Side-chain replacements in a minibinder against a bacterial flavodoxin domain-containing protein

The target is a bacterial flavodoxin domain-containing protein: MKSLVLFDSMSGNTEKVAAAICKTLESEAMAPQMTKVGKETDLDFYDYDLVCVGSPVIDWLPTQTMMNFIKKKLKGYNRQGLIKPAAPIIPGKFGVCFGTFAGPHIGEREALPMTMWFRSFLEHIGFTVLDSWHIVGQFNNREDLNISGRLGNIRNRPNENDLADVENRVRGVLASLEAWRS

The starting binder is: SDEELEYVAARLEDAIRYFESGGPTTATPPEVEAIVRDLAEEYGDRPELRELFERYDRAVAAFDEANR

This is the structural model for those sequences.
């Protein structure tokens, strides 16, 4: 199987999560490609068997940069006739959605629209989405919100335990894919 | 190219929203400012982007005032 870890990151916290996913996929022989969305990014989601897509939360959604990239790809797929009514499931095409959030006001619900946005895209193009992961990340400039927000003390998140949990979740997804990995 | 300008505009929008909303969770102000500084160096005189750069400057100024 071939895998993609596509992400955006503003500060590096989402990049840390993407790196943990990628490292775990590599150790499991999933041949991962790790790509931060940029102005020269040119990839085809259909070239991969497992797509992990992620972003930091900005106003409940992915970065505008990531959304524009995905919308452009979707527009191209529509033009090629690859998008069909009822979003037929493509056997062996799987997805995982992820992102980082601080959630000072409503906790994890700050991130739900973002990962649902990614899920909607992947399902729209025929992928089976296996999981969505919301990983806590601290503010680097709002210590008051790091200490006394809805999730309590989130200083130094994501930490080693958070990243170890991400690794465990990757292995859980791969266990679910046992039949395709042989 | 139009694709290049679209990418730059989206990146500026991300930076603007960072400062306007009190920041998404994970970036520091210097890291975001460095991103925009690089974009301004290469694209700062493009008329298509003038309004976005001006909006960015206002967002930073408002953010700095609120966090004095």
């Amino acid at each position: 199987m071939k895998s993609l870890v596509l992400f955006d990151s503003m500060s590096g916290n989402t990049e840390k999560v993407a790196a943990a996913i990628c490292k775990t996929l590599e150790s499991e022989a999933m041949a991962p490609q790790m790509t931060k969305v940029g102005k020269e990014t040119d990839l085809d989601f259909y070239d991969y068997d497992l797509v992990c897509v992620g972003s930091p939360v900005i106003d409940w959604l992915p970065t505008q940069t990531m959304m524009n990239f995905i919308k452009k790809k979707l527009k191209g797929y529509n033009r090629q006739g690859l998008i069909k009514p009822a979003a037929p499931i493509i056997p062996g095409k799987f997805g995982v959605c992820f992102g980082t959030f601080a959630g000072p006001h409503i906790g994890e619900r700050e991130a739900l629209p973002m990962t649902m946005w990614f899920r909607s895209f992947l399902e729209h193009i025929g992928f089976t989405v296996l999981d969505s992961w919301h990983i806590v990340g601290q503010f680097n400039n709002r210590e008051d919100l790091n200490i006394s927000g809805r999730l309590g003390n989130i200083r130094n998140r994501p930490n080693e335990n958070d990243l170890a949990d991400v690794e465990n979740r990757v292995r859980g997804v791969l266990a679910s894919l046992e039949a395709w990995r042989s | 190219s139009d694709e290049e300008l679209e990418y730059v505009a989206a990146r500026l929008e991300d930076a603007i929203r960072y400062f306007e909303s009190g920041g998404p969770t994970t970036a520091t102000p210097p890291e975001v400012e460095a991103i925009v500084r690089d974009l301004a160096e290469e694209y700062g005189d493009r008329p298509e982007l003038r309004e976005l750069f001006e909006r960015y400057d206002r967002a930073v100024a408002a953010f700095d005032e609120a966090n004095r």

All structures and effects on binding described here come from computational prediction, not from experiment.

Mutant 1 changes binder R to Y at position 17 and E to R at position 42, and comes out behind the starting design in the prediction. R17 originally rests against target I58, and E42 forms a salt bridge with target K39. The mutant cannot be placed reliably, but a positive charge facing that lysine is a plausible liability.

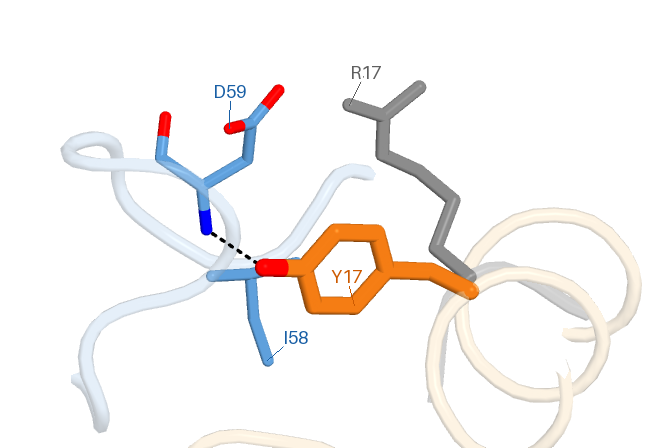
R to Y at position 17, with the old side chain gray, the new one orange and target I58 and D59 blue. Throughout, dashed lines are the polar contacts of just the one model drawn; only those that persist from model to model count as bonds in the text.

Mutant 2 combines Y to L at position 7, R to F at 11, D to A at 14 and T to I at 28, and falls far behind the start. Beforehand, Y7 lies against target G38, K39 and T65, R11 pairs with target D8, D14 hydrogen-bonds to target Q64 and T65, and T28 touches target N140. No dependable pose emerges, perhaps because nonpolar side chains cannot supply the first helix's polar bonds.

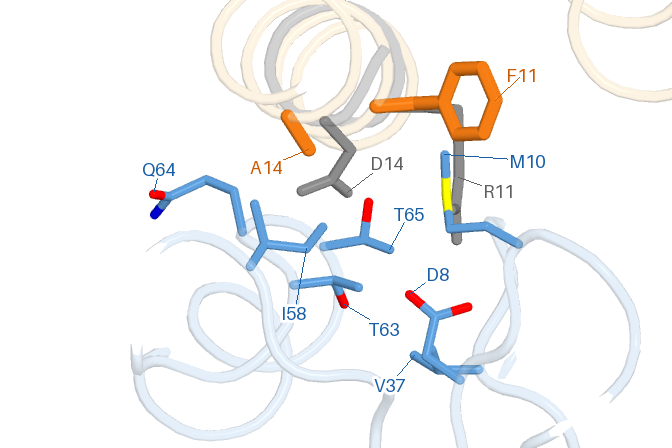
D to A at position 14 and R to F at 11, overlaid on the earlier pose, near target D8, Q64 and T65.

Mutant 3, with T to G at position 26, E to D at 31 and F to G at 63, comes out ahead and becomes the running best. Position 26 gives up hydrogen bonds to target S11 and N140, and position 63 loses a marginal contact with target N141. D31 retains the contact with target S11 and adds a hydrogen bond to the backbone of target G12. The binder shifts, bringing its T25 against target R142. The new bond may help, although no replacement is tested alone.

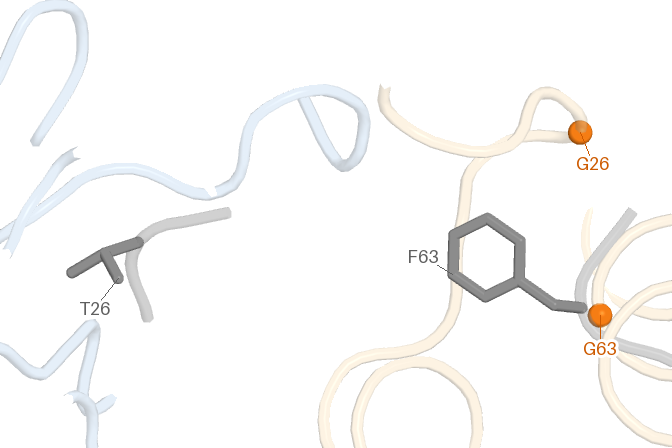
T to G at position 26 and F to G at 63, with the old binder overlaid on the new pose.

Mutant 4 carries E to S at position 4, A to Q at 27 and N to D at 67. It draws level with the running best and is not kept. The salt bridge from E4 to target K39 disappears, as do the backbone hydrogen bond from A27 to target N141 and the faint contact of N67 with target R142. These interactions appear dispensable here.

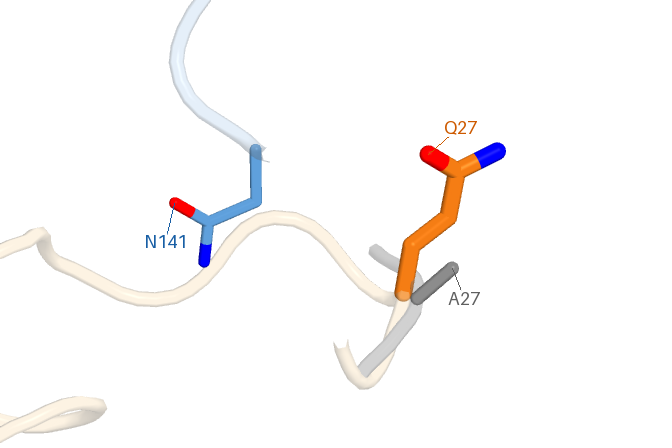
A to Q at position 27, beside target N141.

With Y to L at position 7 and P to N at 24, mutant 5 comes out behind in the prediction. Leucine still reaches target K39 but no longer covers target G38 and T65, while position 24 only grazes the target before and after. Loss of the broad aromatic ring is the likelier cause.

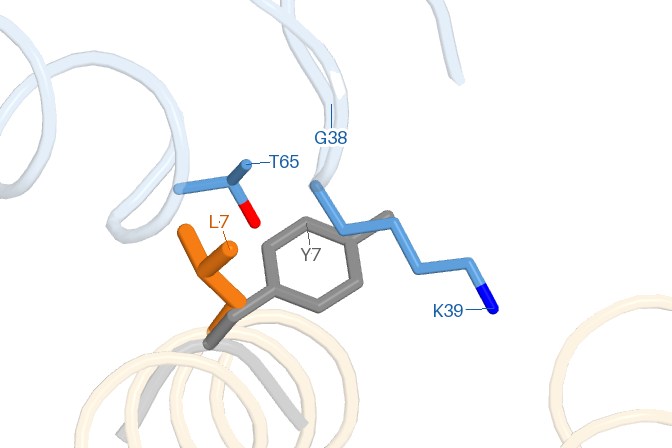
Y to L at position 7, with target G38, K39 and T65.

Mutant 6 introduces R to F at position 11, A to S at 15, D to N at 31 and V to L at 32, and the prediction puts it far behind. In the running best, R11 bonds to target D8 and T65, D31 bonds to target G12, and V32 and, marginally, A15 meet target M10. The new pose is uncertain. As in mutant 2, removing the arginine's salt bridge may contribute.

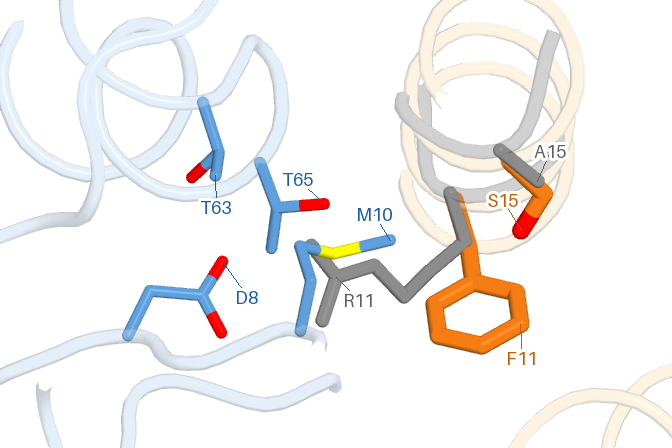
R to F at position 11 and A to S at 15, near target D8, M10 and T65.

Mutant 7 has E to F at position 4, Y to L at 7 and R to I at 17, and also lands far behind. The original residues engage target K39, the surface around target G38 and T65, and target I58, respectively. Without a trustworthy model of the new complex, the loss cannot be assigned among them.

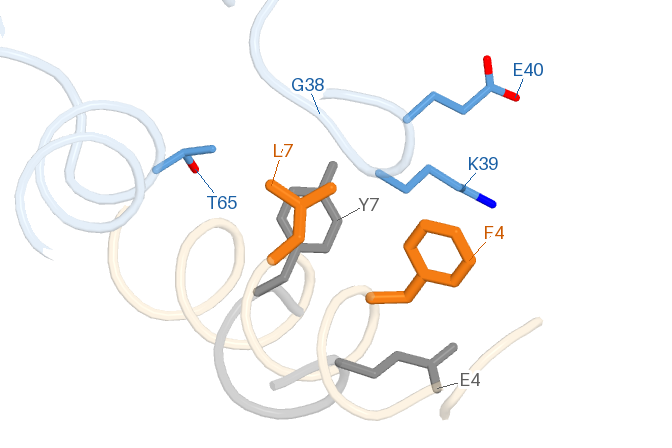
Y to L at position 7 and E to F at 4, near target G38, K39, E40 and T65.

In mutant 8, Y to E at position 7 and P to H at 29 leave the design far behind in the prediction. E7 touches target K39 and bonds to its backbone, but abandons target G38 and T65. H29 adds target S11 and N141 to the proline's contact with target N140, while binder T25 leaves target R142. The added contacts apparently fail to offset those lost.

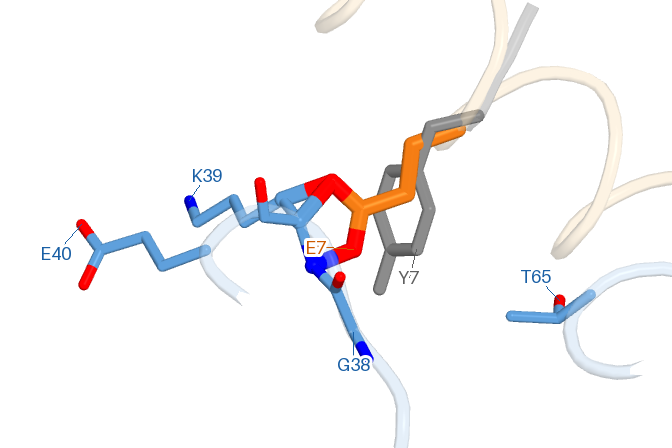
Y to E at position 7, with target G38, K39, E40 and T65.

Mutant 9 pairs Y to E at position 7 with A to T at 27 and comes out behind. This time E7 makes no lasting contact, position 27 loses its backbone bond to target N141, and binder E4 loses its salt bridge to target K39. Glutamate again seems a poor substitute for the ring, despite the nearby lysine.

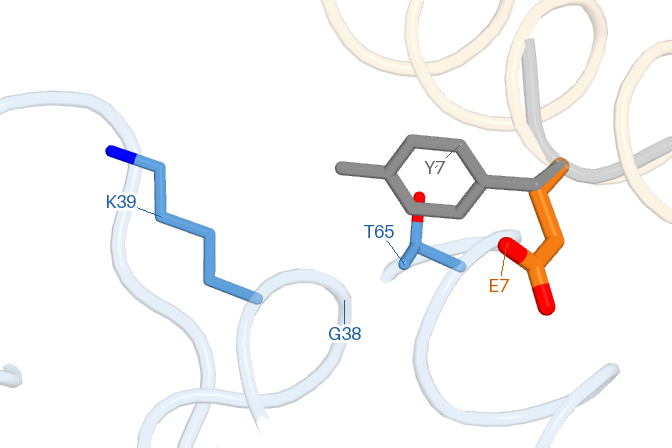
Y to E at position 7, beside target G38, K39 and T65.

Mutant 10, with A to T at position 27, E to R at 42 and Y to W at 43, trails the running best. Target K39 loses both its salt bridge with E42 and its hydrogen bond with Y43, and now faces a like charge in R42. The bond from position 27 to target N141 also goes. Repulsion at the lysine would fit both this result and mutant 1.

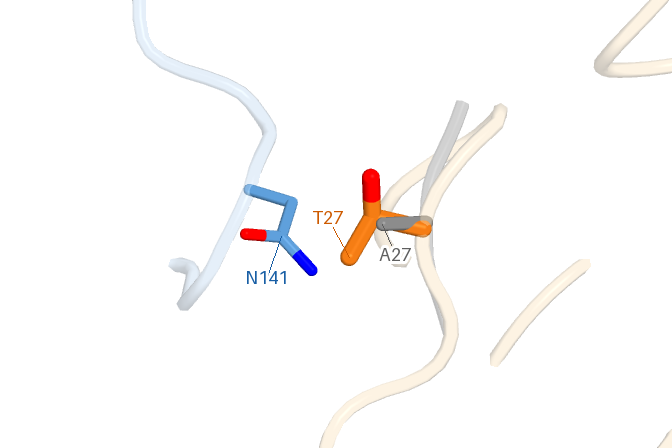
A to T at position 27, beside target N141.

Mutant 11 changes Y to F at position 18 and T to D at 25. It comes out ahead in the prediction, and both replacements are carried forward. Position 18 loosens its contact with target M10. In a shifted pose, position 25 moves from target R142 into the loop leading to the target's first helix, where D25 hydrogen-bonds to target S9 and T14 and to the backbone of target M10, G12, N13 and T14. Clustered backbone amides and hydroxyls suit a small anion, so aspartate probably drives the gain, though it is not isolated.

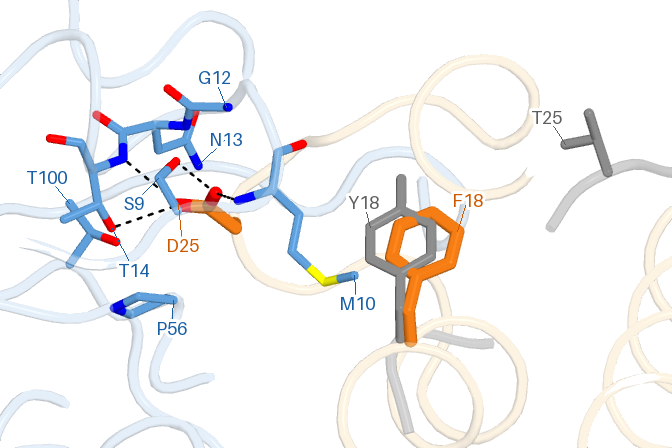
T to D at position 25 and Y to F at 18, with the old binder overlaid on the new pose, near target S9, M10, G12, N13 and T14.

Mutant 12 combines Y to W at position 7, R to D at 17, E to S at 42 and N to H at 67, and falls behind the new running best. W7 covers target G38 and K39 but misses target T65. D17 still touches target I58 but lacks the arginine's salt bridge to target D59, and S42 lets go of target K39. Position 67 stays peripheral. The lost charge pairs may matter as much as the altered ring.

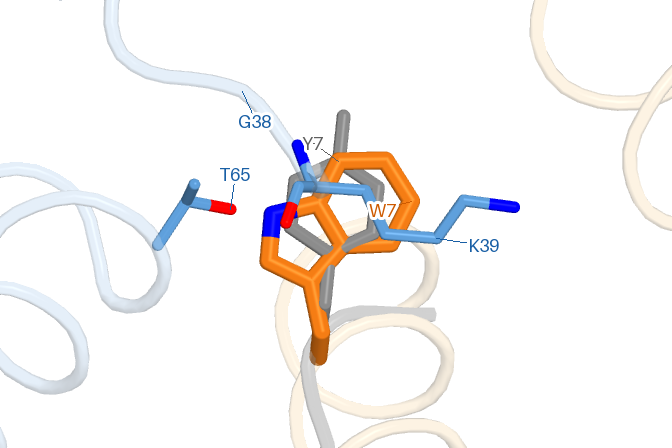
Y to W at position 7, with target G38, K39 and T65.

For mutant 13, E to S at position 4, Y to N at 7 and D to E at 25 give a design that is far behind in the prediction. E4 and Y7 previously meet target K39, and D25 fills the target loop. No reliable pose remains. Glutamate may be too long for that site, but the simultaneous loss of Y7 could also explain the result.

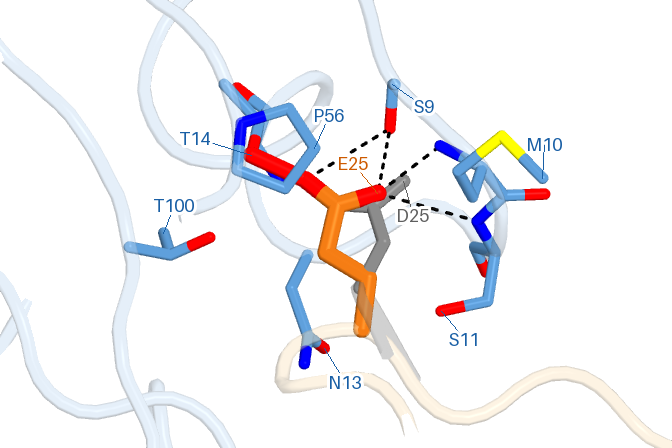
D to E at position 25, among target S9, M10, S11, N13 and T14.

Mutant 14, with E to Q at position 13 and T to S at 28, moves ahead and becomes the running best. Before and after, these positions only brush target Q64 and N140, respectively. Binder D25 gains a backbone hydrogen bond to target N13, but the contacts of the replaced residues do not explain the improvement.

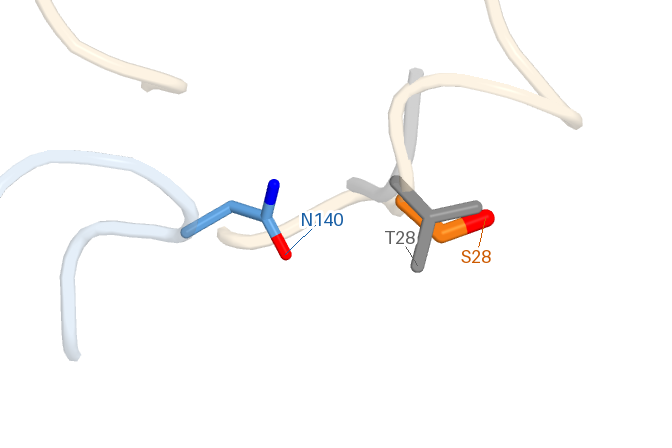
T to S at position 28, beside target N140.

Mutant 15 brings G to S at position 23, I to E at 35, F to W at 53 and G to Y at 63. The prediction places it ahead, and all four are kept. S23 preserves a backbone bond to target N140, E35 trades contact with target M10 for a salt bridge to target K36, and Y63 reaches target N141. Position 53 remains off the interface. Elsewhere, binder F18 meets target N140 and binder P24 bonds to target N13, while D25 loses its bond to target G12. The benefit may be shared among several changes.

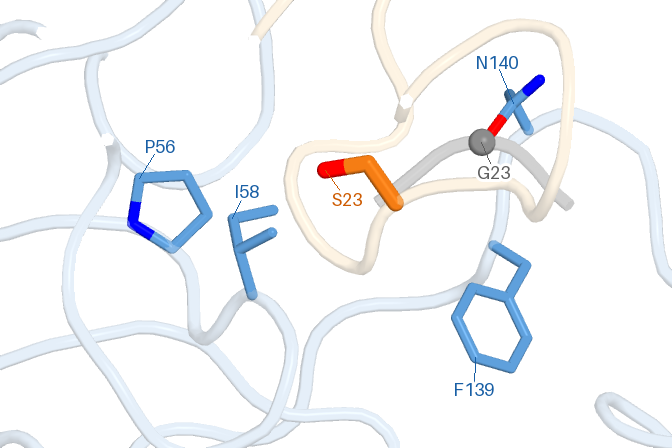
G to S at position 23, with target P56, I58, F139 and N140.

Mutant 16 carries E to I at position 6, P to T at 24 and A to I at 27, and comes out far behind. P24 had nestled among target V57, T100, F101, A102 and F139, with backbone bonds to target N13 and T100. In the shifted pose, T24 touches only target I58, and binder R17 loses its salt bridge to target D59. I27 extends from target M10 to P56 and I58, and position 6 still skims target N68. Losing the proline's snug fit probably outweighs the added packing.

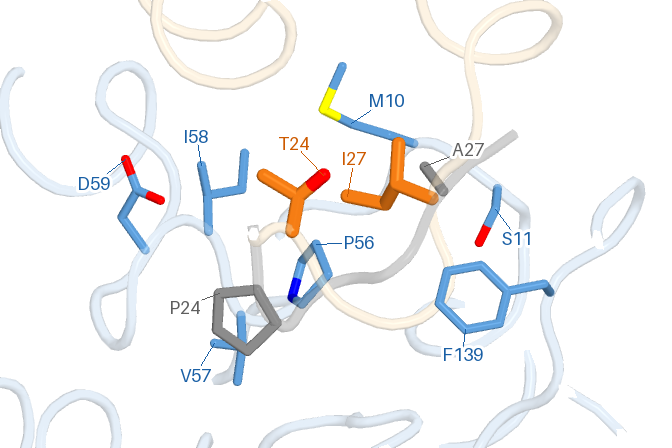
P to T at position 24 and A to I at 27, with the old binder overlaid on the new pose, near target M10, P56, V57, I58 and F139.

The best design overall is mutant 15, far ahead of the start in the prediction: SDEELEYVAARLQDAIRFFESGSPDGASPPDVEAEVRDLAEEYGDRPELRELWERYDRAVAAYDEANR

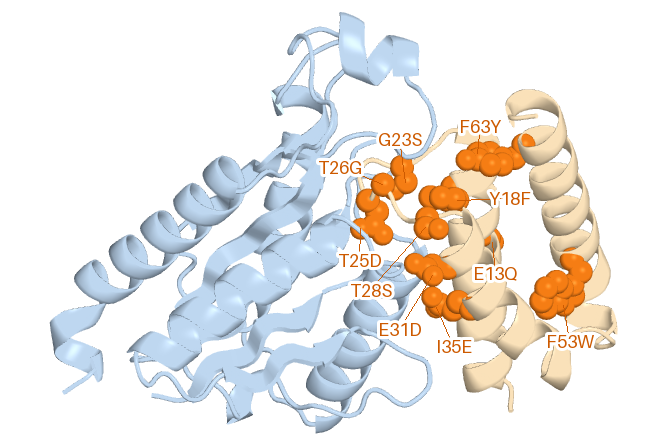
The final complex, with the target pale blue, the binder pale orange and side chains that differ from the start as orange spheres.

Because every mutant contains several replacements, preferences at single positions remain inferences. The predictions favor a binder loop that places aspartate at position 25 among the hydrogen-bond donors of target S9 to T14, with proline at 24 against target V57, F101 and F139. On the binder's first helix, they favor tyrosine at 7 over target G38, K39 and T65, arginines at 11 and 17 opposite target D8 and D59, and aspartate at 14 bonding to target Q64 and T65. On the second helix, glutamates at 35 and 42 complement target K36 and K39, supported by tyrosine at 43. The predictions disfavor designs that replace Y7 or P24, lengthen D25, make positions 11, 14 or 17 nonpolar, or put a positive charge at 42 beside target K39.